Student: How does an antibody grip a surface where acidic side chains sit right beside greasy and aromatic ones? That is the problem posed by this DUF4926 domain-containing protein from Flavobacteriaceae.

The target sequence is: MFKLYDVVKSKKEISEDIPIDTTGTVVMVYDEFTPIAYEVEFVNNEMETINVVTVEEEDIRSDSSDL

The starting antibody Fv, numbered sequentially along each chain, is: VH: QVQLVQSGAEVKKPGSSVKVSCKASGGTSRPGVFGWVRQAPGQGLEWVGSVLVLKDRSNYARKFQGRVTITADKSSNIAYMELTSLRFEDTAVYYCAREDPTVPGGGGTKIPSYFEVWGQGTTVTVSS VL: QSALTQPPSASGSPGQSVTISCTGTYNDDIKFDNVSWYQQHAGKVPKLMIFEVNKRPSGVPDRFSGSKSGNTASLTVSGLQAEDEADYYCSSTTESYTERVFGGGTKLTVL

Computed backbone of the complex, before any changes:
């Protein structure tokens, strides 16, 4: 389970502009659902916001783990 | 600013069904979650269920499981709550509410909140 | 019965501080990192006052603050004003059933 403001990476292509291993920040947690859902603000390599998208726990991984 | 407008009051007989609508309009908030919360006369707030709009997935409080269906139409931004097999104890005001993140962008972005925006409520009276 | 227990009432005089507790039961693993608080004046719709334990939405005065310790979340209203007289509800999610729950509510009276 991720918490608000956790730094994460996408585990798959979320959209054309958000490929696998794109860095993002959790900006909302919807923990009344199974699986837990999140809003994640994904950024490009220049740390500019690409988009905020709804993802599920399986779509993301911790950025603070073994990269 | 996002505004939630609900359908009008309903008077129903025991054993029947009710379907309440909630239309979101205005503002720049992203689609997120429509929650449904009820309040019986003189009682507290009680969560009925929620729908995750962009994934079209719903979850319900166990006491309503099997009697409630919560859906959303993301193209019209309308959520619906249908409650079947109505009983006298289902008499309540039914609120819709949103859990929305703010629009992304520059510093000072508003912090996401849980039920920040509430509809006006829909009174459902179950009477024989 | 709610998985979140609040005192049914609380009171204080203008200018004082009042703390309202919200305690989870042992059997319903409450996610206290996600506690929110709602204010409801008589005949009005609820209003979000606190989210994520201690964060305030825009427009909520900083005399409203939140905290948690163990199985208890608390809402503190400092500098109490007559307009603070309302019902207050805590809310969070259980892990066991993935349900959102509200506390039973606390009627705050300003003396």
């Amino acid at each position: 389970m991720f918490k608000l403001y956790d730094v994460v990476k996408s585990k798959k292509e979320i959209s054309e502009d958000i490929p696998i291993d794109t860095t993002g920040t959790v900006v909302m947690v919807y923990d009344e659902f199974t699986p837990i859902a999140y809003e994640v603000e994904f950024v490009n390599n220049e740390m500019e916001t690409i988009n905020v998208v709804t993802v599920e726990e399986e779509d993301i991984r911790s950025d603070s783990s073994d990269l | 600013q996002v505004q939630l407008v609900q359908s009008g009051a309903e008077v129903k007989k025991p054993g029947s069904s009710v379907k309440v609508s909630c239309k979101a309009s205005g503002g720049t908030s992203r689609p997120g979650v429509f929650g449904w919360v009820r309040q019986a006369p003189g009682q507290g707030l009680e969560w009925v269920g929620s729908v995750l709009v962009l994934k079209d997935r719903s979850n319900y409080a166990r006491k309503f499981q099997g009697r409630v269906t919560i859906t959303a139409d993301k193209s019209s931004n309308i959520a619906y709550m249908e409650l079947t097999s109505l009983r006298f104890e289902d008499t309540a005001v039914y609120y819709c509410a949103r859990e929305d993140p703010t629009v992304p962008g520059g510093g000072g972005t508003k912090i996401p909140s849980y039920f920040e925006v509430w509809g006006q409520g829909t009174t459902v009276t179950v009477s024989s | 019965q709610s998985a979140l227990t609040q005192p049914p009432s609380a009171s204080g005089s203008p200018g004082q501080s009042v703390t309202i507790s919200c305690t989870g039961t042992y059997n319903d693993d409450i996610k206290f990192d996600n506690v929110s608080w709602y204010q409801q004046h008589a005949g009005k719709v609820p209003k979000l006052m606190i989210f994520e334990v201690n964060k305030r939405p825009s427009g909520v005065p900083d005399r409203f603050s939140g905290s948690k310790s163990g199985n208890t979340a608390s809402l503190t209203v400092s500098g109490l004003q007559a307009e603070d007289e309302a019902d207050y509800y805590c809310s969070s999610t259980t892990e066991s059933y993935t349900e959102r729950v509200f506390g039973g509510g606390t009627k705050l009276t300003v003396l």

Tutor: It has to accommodate charges, such as the target's D31 and E32, while covering neighbours such as M28, Y30 and F33. All structures and outcomes here are computed, so real binding may differ. Each step is compared with the parent, the best design so far.

Student: The first step pairs heavy-chain S50A and L54K in CDR-H2, where the old residues rest on the target's F33 and T54 respectively. How would you characterise the impact?

Tutor: The bound state is predicted to be stabilised, so this becomes the parent. Both contacts persist, and heavy-chain P112 gains the target's Y5. Alanine may suit the aromatic ring, and lysine the acidic surface, but neither can take sole credit.

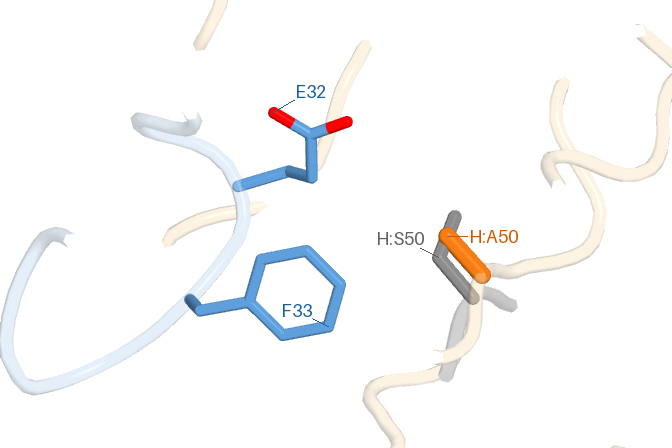
Heavy-chain S50A near the target's E32 and F33, with the old side chain gray, the new one orange and target residues blue. These views use one predicted model apiece and draw its polar contacts as dashes; a bond that most other predictions lack is treated as absent in the text.

Student: I'm thinking about heavy-chain G107S, at a CDR-H3 glycine with no stable contact. Worth it?

Tutor: Not for binding; little change is expected, and the parent stays. Serine finds no lasting partner either.

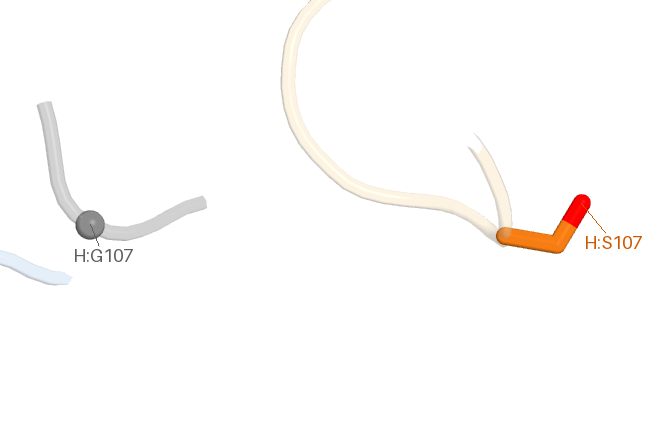
Heavy-chain G107S, with the old binder laid onto the new pose and no target residue close enough to draw.

Student: Heavy-chain G108 also lacks a steady contact, while light-chain R100 in CDR-L3 forms salt bridges with the target's D31 and E32. Would you expect G108V with R100I to loosen the hold?

Tutor: Yes, greatly, in the prediction, which yields no reliable pose. Removing a positive charge beside two acids is a plausible cause, though valine could also strain the loop.

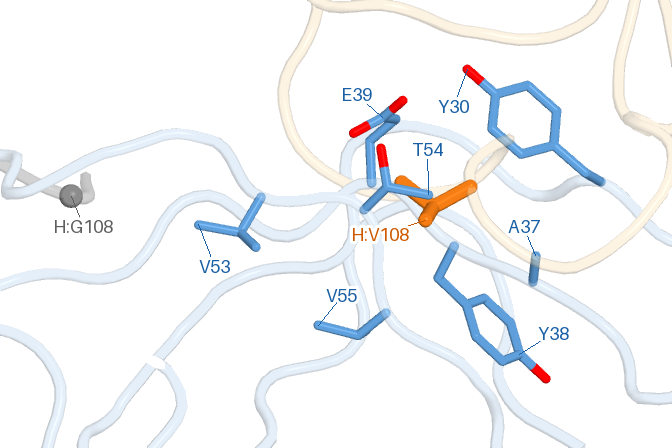
Heavy-chain G108V laid onto the parent's pose, with target residues including Y30, E39 and T54.

Student: Heavy-chain R57 lies against the target's F33 and pairs with E56, and heavy-chain P104 rests on its E41. Is the interaction likely to be reinforced by R57S with P104V?

Tutor: No, it is predicted to be badly undermined, with no trustworthy placement. Serine probably cannot reach the acid, and valine may relax a useful bend in CDR-H3. Their effects cannot be separated.

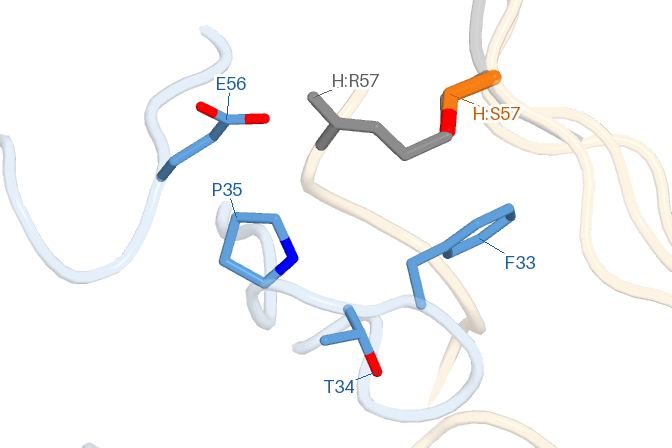
Heavy-chain R57S laid onto the parent's pose, with the target's F33, T34, P35 and E56.

Student: Heavy-chain P112 sits against the target's Y5 and V27, and light-chain N34 in CDR-L1 hydrogen-bonds to its D31. What do P112F and N34G together do to the bound state?

Tutor: They are predicted to destabilise it. The phenylalanine only grazes the target's M28, and glycine loses the bond. Heavy-chain E99 and T109 pick up the target's Y30 and E41, but heavy-chain P101 leaves M28. Either replacement could be responsible.

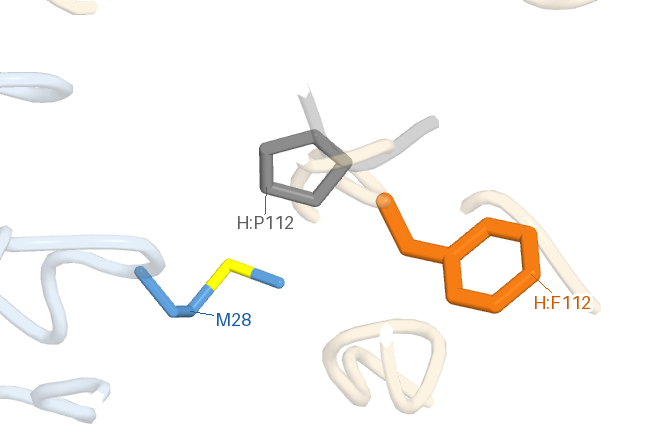
Heavy-chain P112F near the target's M28, with the old binder laid onto the new pose.

Student: Light-chain K55 in CDR-L2 just brushes the target's L4 and Y5. Is K55E worth making?

Tutor: Probably, yes. A gain in binding is predicted, and it joins the parent. Glutamate brushes the same residues, so the contacts do not explain the gain.

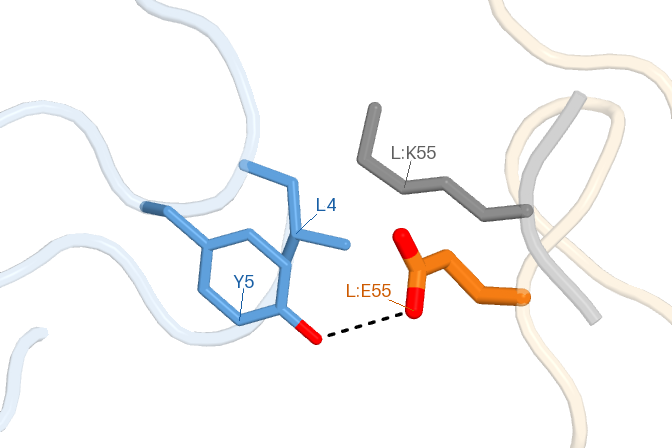
Light-chain K55E beside the target's L4 and Y5.

Student: Heavy-chain P101 in CDR-H3 leans on the target's E39. Would P101V loosen the hold?

Tutor: No, it is predicted to tighten it, and is carried forward. Valine keeps E39 and also contacts the target's M28, so its branched hydrocarbon may cover this partly greasy strand surface better.

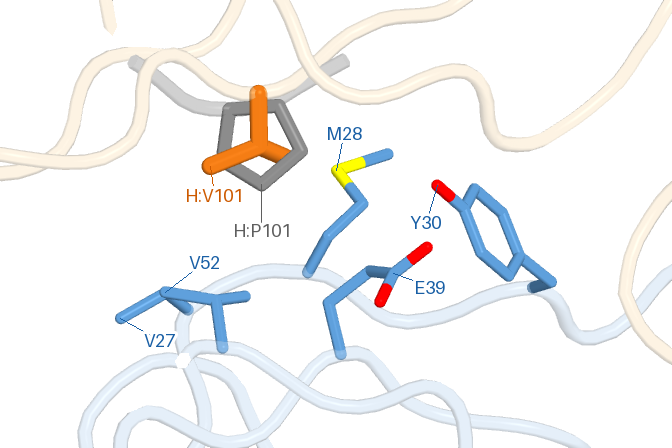
Heavy-chain P101V with the target's V27, M28, Y30, E39 and V52.

Student: Back to light-chain N34 and its hydrogen bond to the target's D31. Is N34P likely to reinforce the interaction?

Tutor: No, the prediction is weaker, so asparagine stays. Proline hardly reaches D31. Like glycine earlier, it has no side-chain donor, which suggests that the bond matters.

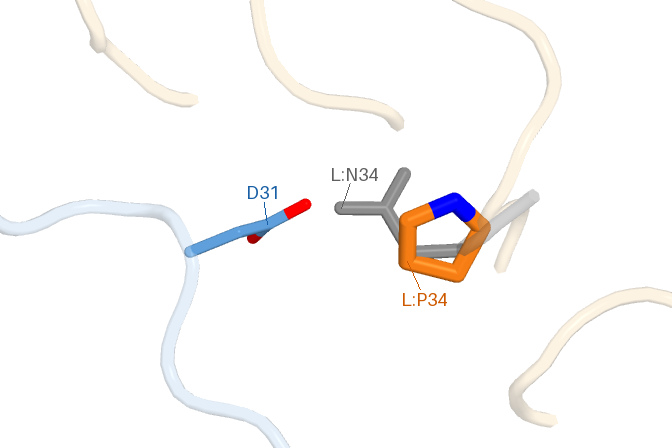
Light-chain N34P beside the target's D31.

Student: Heavy-chain V33 in CDR-H1 touches the target's Y30 and F33, and heavy-chain A50 touches that same phenylalanine. How would you characterise V33Y with A50F?

Tutor: The bound state is predicted to be severely destabilised, leaving no dependable pose. Two new rings probably overcrowd the space the target's own rings need, although either might be enough.

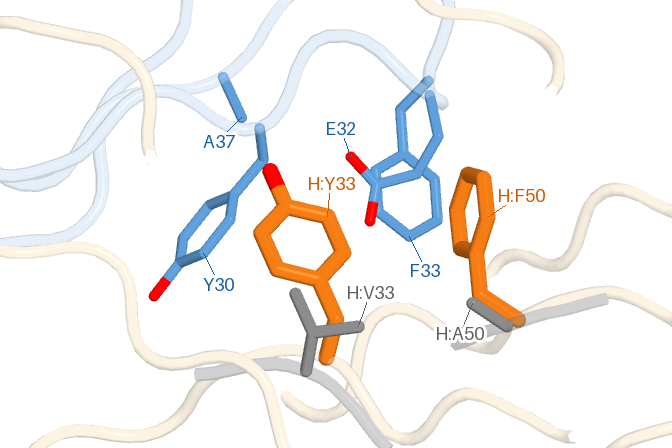
Heavy-chain V33Y and A50F laid onto the parent's pose, with the target's Y30, E32, F33 and A37.

Student: Light-chain T93 in CDR-L3 hydrogen-bonds to the target's D31 and nestles against D31 and E32. Is T93L worth it?

Tutor: Probably not; binding is predicted to fall steeply. Leucine touches both acids without the hydrogen bond. Heavy-chain W47 also loses the target's E32, and heavy-chain L52 loses its A37 and T54. That wider disturbance suggests a poorly fitting shape.

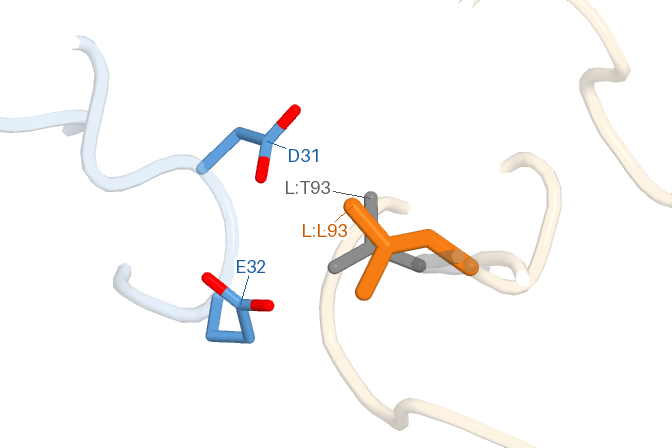
Light-chain T93L beside the target's D31 and E32.

Student: In this parent, light-chain R100 forms a salt bridge with the target's E32. Would R100G alone loosen the hold?

Tutor: Yes, drastically, according to the prediction, and no convincing pose remains. Together with the earlier isoleucine variant, this suggests that the acidic loop needs a long, positive side chain nearby.

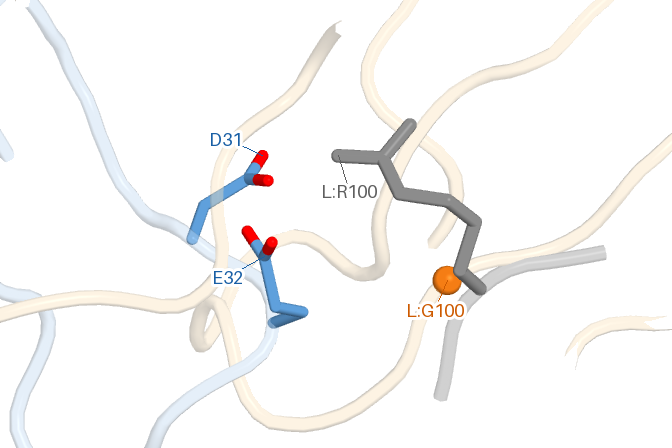
Light-chain R100G laid onto the parent's pose, with the target's D31 and E32.

Student: Take those same light-chain residues, T93 bonded to the target's D31 and R100 paired with E32. Is the interaction reinforced by T93I with R100K?

Tutor: No, it is predicted to be left about as is, and the parent stays. Isoleucine lies against both acids, lysine only skims E32, and heavy-chain L52 loses the target's T54. So the hydrogen bond is dispensable in this pairing. Perhaps it is enough that isoleucine branches at the beta carbon, like threonine, while lysine keeps the charge.

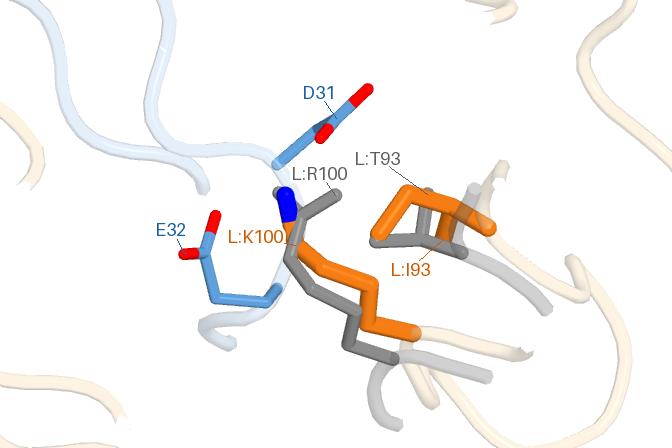
Light-chain T93I and R100K beside the target's D31 and E32.

Student: Heavy-chain N59 hydrogen-bonds to the backbone of the target's E32 and touches F33. Light-chain T98 touches both and hydrogen-bonds to the target's T34. What is the impact of N59M with T98S?

Tutor: A large destabilisation is predicted, with the pose left uncertain. Methionine cannot donate that backbone bond, and serine lacks threonine's methyl group for packing. Either loss could matter.

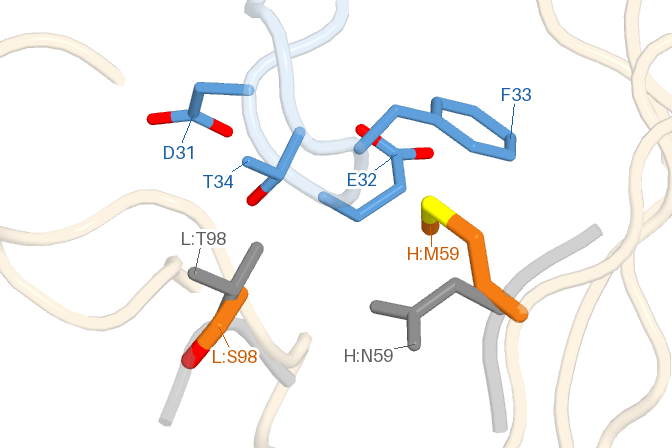
Light-chain T98S and heavy-chain N59M laid onto the parent's pose, with the target's D31, E32, F33 and T34.

Student: I'm thinking about heavy-chain A50D, where alanine meets the target's F33. Worth it?

Tutor: Probably not; predicted binding drops sharply, and no credible complex emerges. Aspartate would likely bury a negative charge against the ring, near the target's already negative E32.

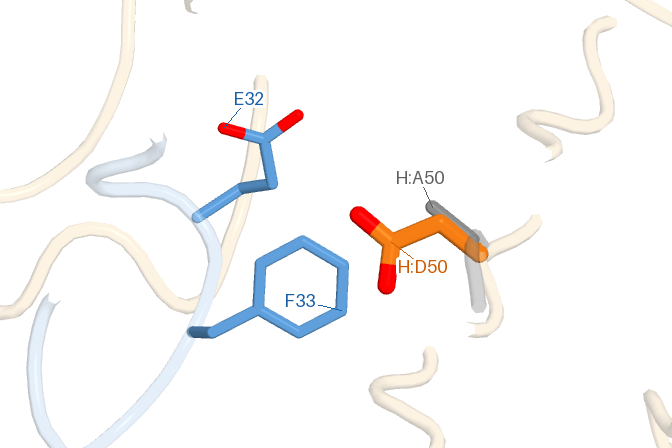
Heavy-chain A50D laid onto the parent's pose, with the target's E32 and F33.

Student: Heavy-chain V51 in CDR-H2 makes only glancing contact with the target's F33. Would you expect V51N to loosen the hold?

Tutor: Yes, it is expected to loosen greatly, with no settled pose. So faint a contact does not explain that. Valine may instead support the loop from within, where a polar amide would fit badly.

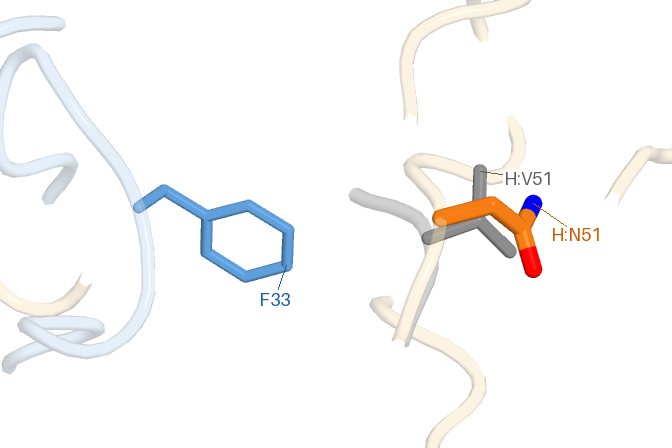
Heavy-chain V51N laid onto the parent's pose, with the target's F33.

Student: Light-chain T93 still bonds to the target's D31, and R100 still pairs with E32. Is T93Q with R100K likely to reinforce the interaction?

Tutor: No, it is predicted to be heavily undermined. Glutamine touches only D31, and lysine's salt bridge goes to D31 too. Light-chain F51 gains the target's L4, while heavy-chain L52 loses its T54. The same lysine is tolerated with isoleucine, which points to glutamine. Like leucine, it lacks a beta branch.

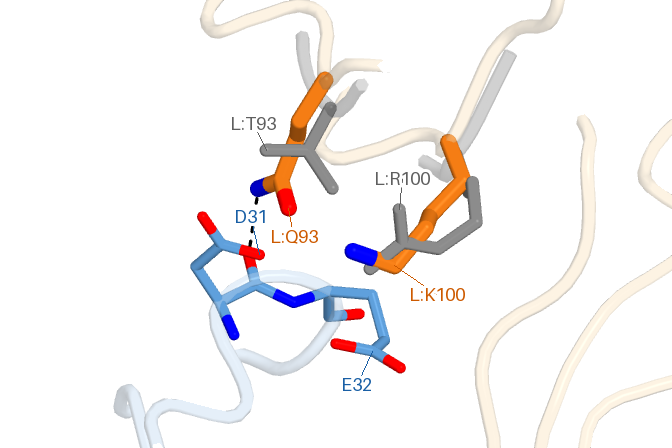
Light-chain T93Q and R100K beside the target's D31 and E32.

Student: Heavy-chain E99 in CDR-H3 lies against the target's Y30, close to the like charge of its E32. How would you characterise E99L?

Tutor: The bound state is predicted to be stabilised, making this the parent. Leucine settles on the target's M28. Heavy-chain R57 gains the target's F33, heavy-chain V101 gains its V27, and the backbone of heavy-chain G107 hydrogen-bonds to its T49. Relief of repulsion and better hydrophobic packing probably both contribute.

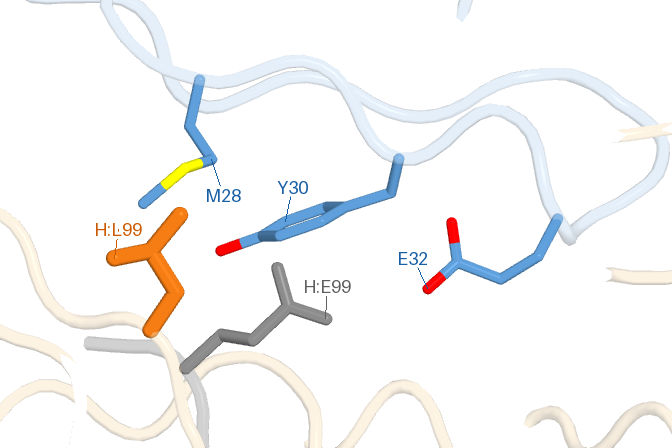
Heavy-chain E99L with the target's M28, Y30 and E32.

Student: Light-chain T98 in CDR-L3 sits against the target's E32 and F33. Is T98F worth making?

Tutor: Probably not; a large fall in binding is predicted, without a reliable pose. The ring is likely too bulky beside this target loop, and it gives up a hydroxyl.

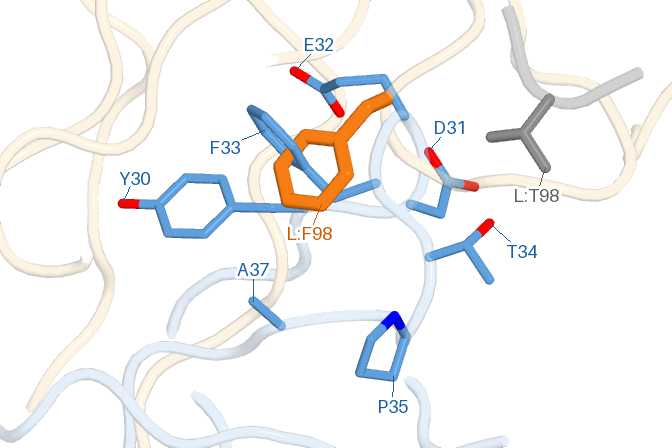
Light-chain T98F laid onto the parent's pose, with target residues including E32, F33 and T34.

Student: Which design comes out best overall?

Tutor: The one with heavy-chain S50A, L54K, E99L and P101V, plus light-chain K55E. It is predicted to bind far better than the start, with a confidently modelled interface.

Its sequence is: VH: QVQLVQSGAEVKKPGSSVKVSCKASGGTSRPGVFGWVRQAPGQGLEWVGAVLVKKDRSNYARKFQGRVTITADKSSNIAYMELTSLRFEDTAVYYCARLDVTVPGGGGTKIPSYFEVWGQGTTVTVSS VL: QSALTQPPSASGSPGQSVTISCTGTYNDDIKFDNVSWYQQHAGKVPKLMIFEVNERPSGVPDRFSGSKSGNTASLTVSGLQAEDEADYYCSSTTESYTERVFGGGTKLTVL

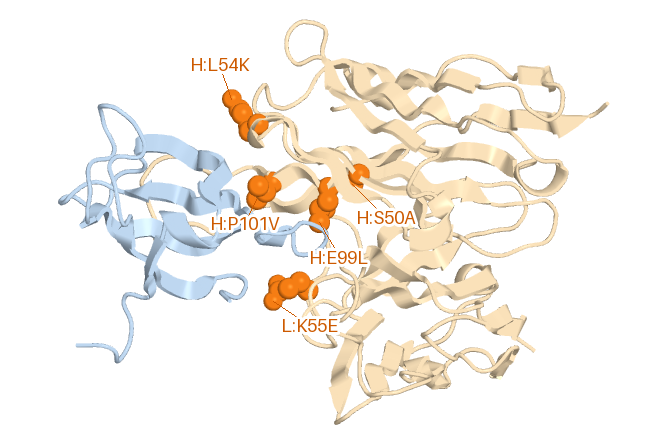
The whole final complex, with the target pale blue, the binder pale orange and side chains that differ from the start as orange spheres.

Student: So what does this target want from a binder?

Tutor: Around the target's D31 and E32, the predictions favor a positive side chain at light-chain 100, a hydrogen-bond donor at light-chain 34 and a beta-branched residue at light-chain 93. Over its V27 and M28, they favor hydrophobic residues such as heavy-chain L99 and V101.

Around the target's Y30 and F33, they favor compact residues: heavy-chain V33 and A50, and light-chain T98. Heavy-chain V51 seems worth keeping as support. So do heavy-chain R57, paired with the target's E56, and heavy-chain N59, bonded to its backbone, though neither is replaced alone. Light-chain E55 is favored for unclear reasons.

The predictions argue against adding bulky rings beside the target's F33, placing acids near its E32, or stripping away the positive charge that faces its acidic loop.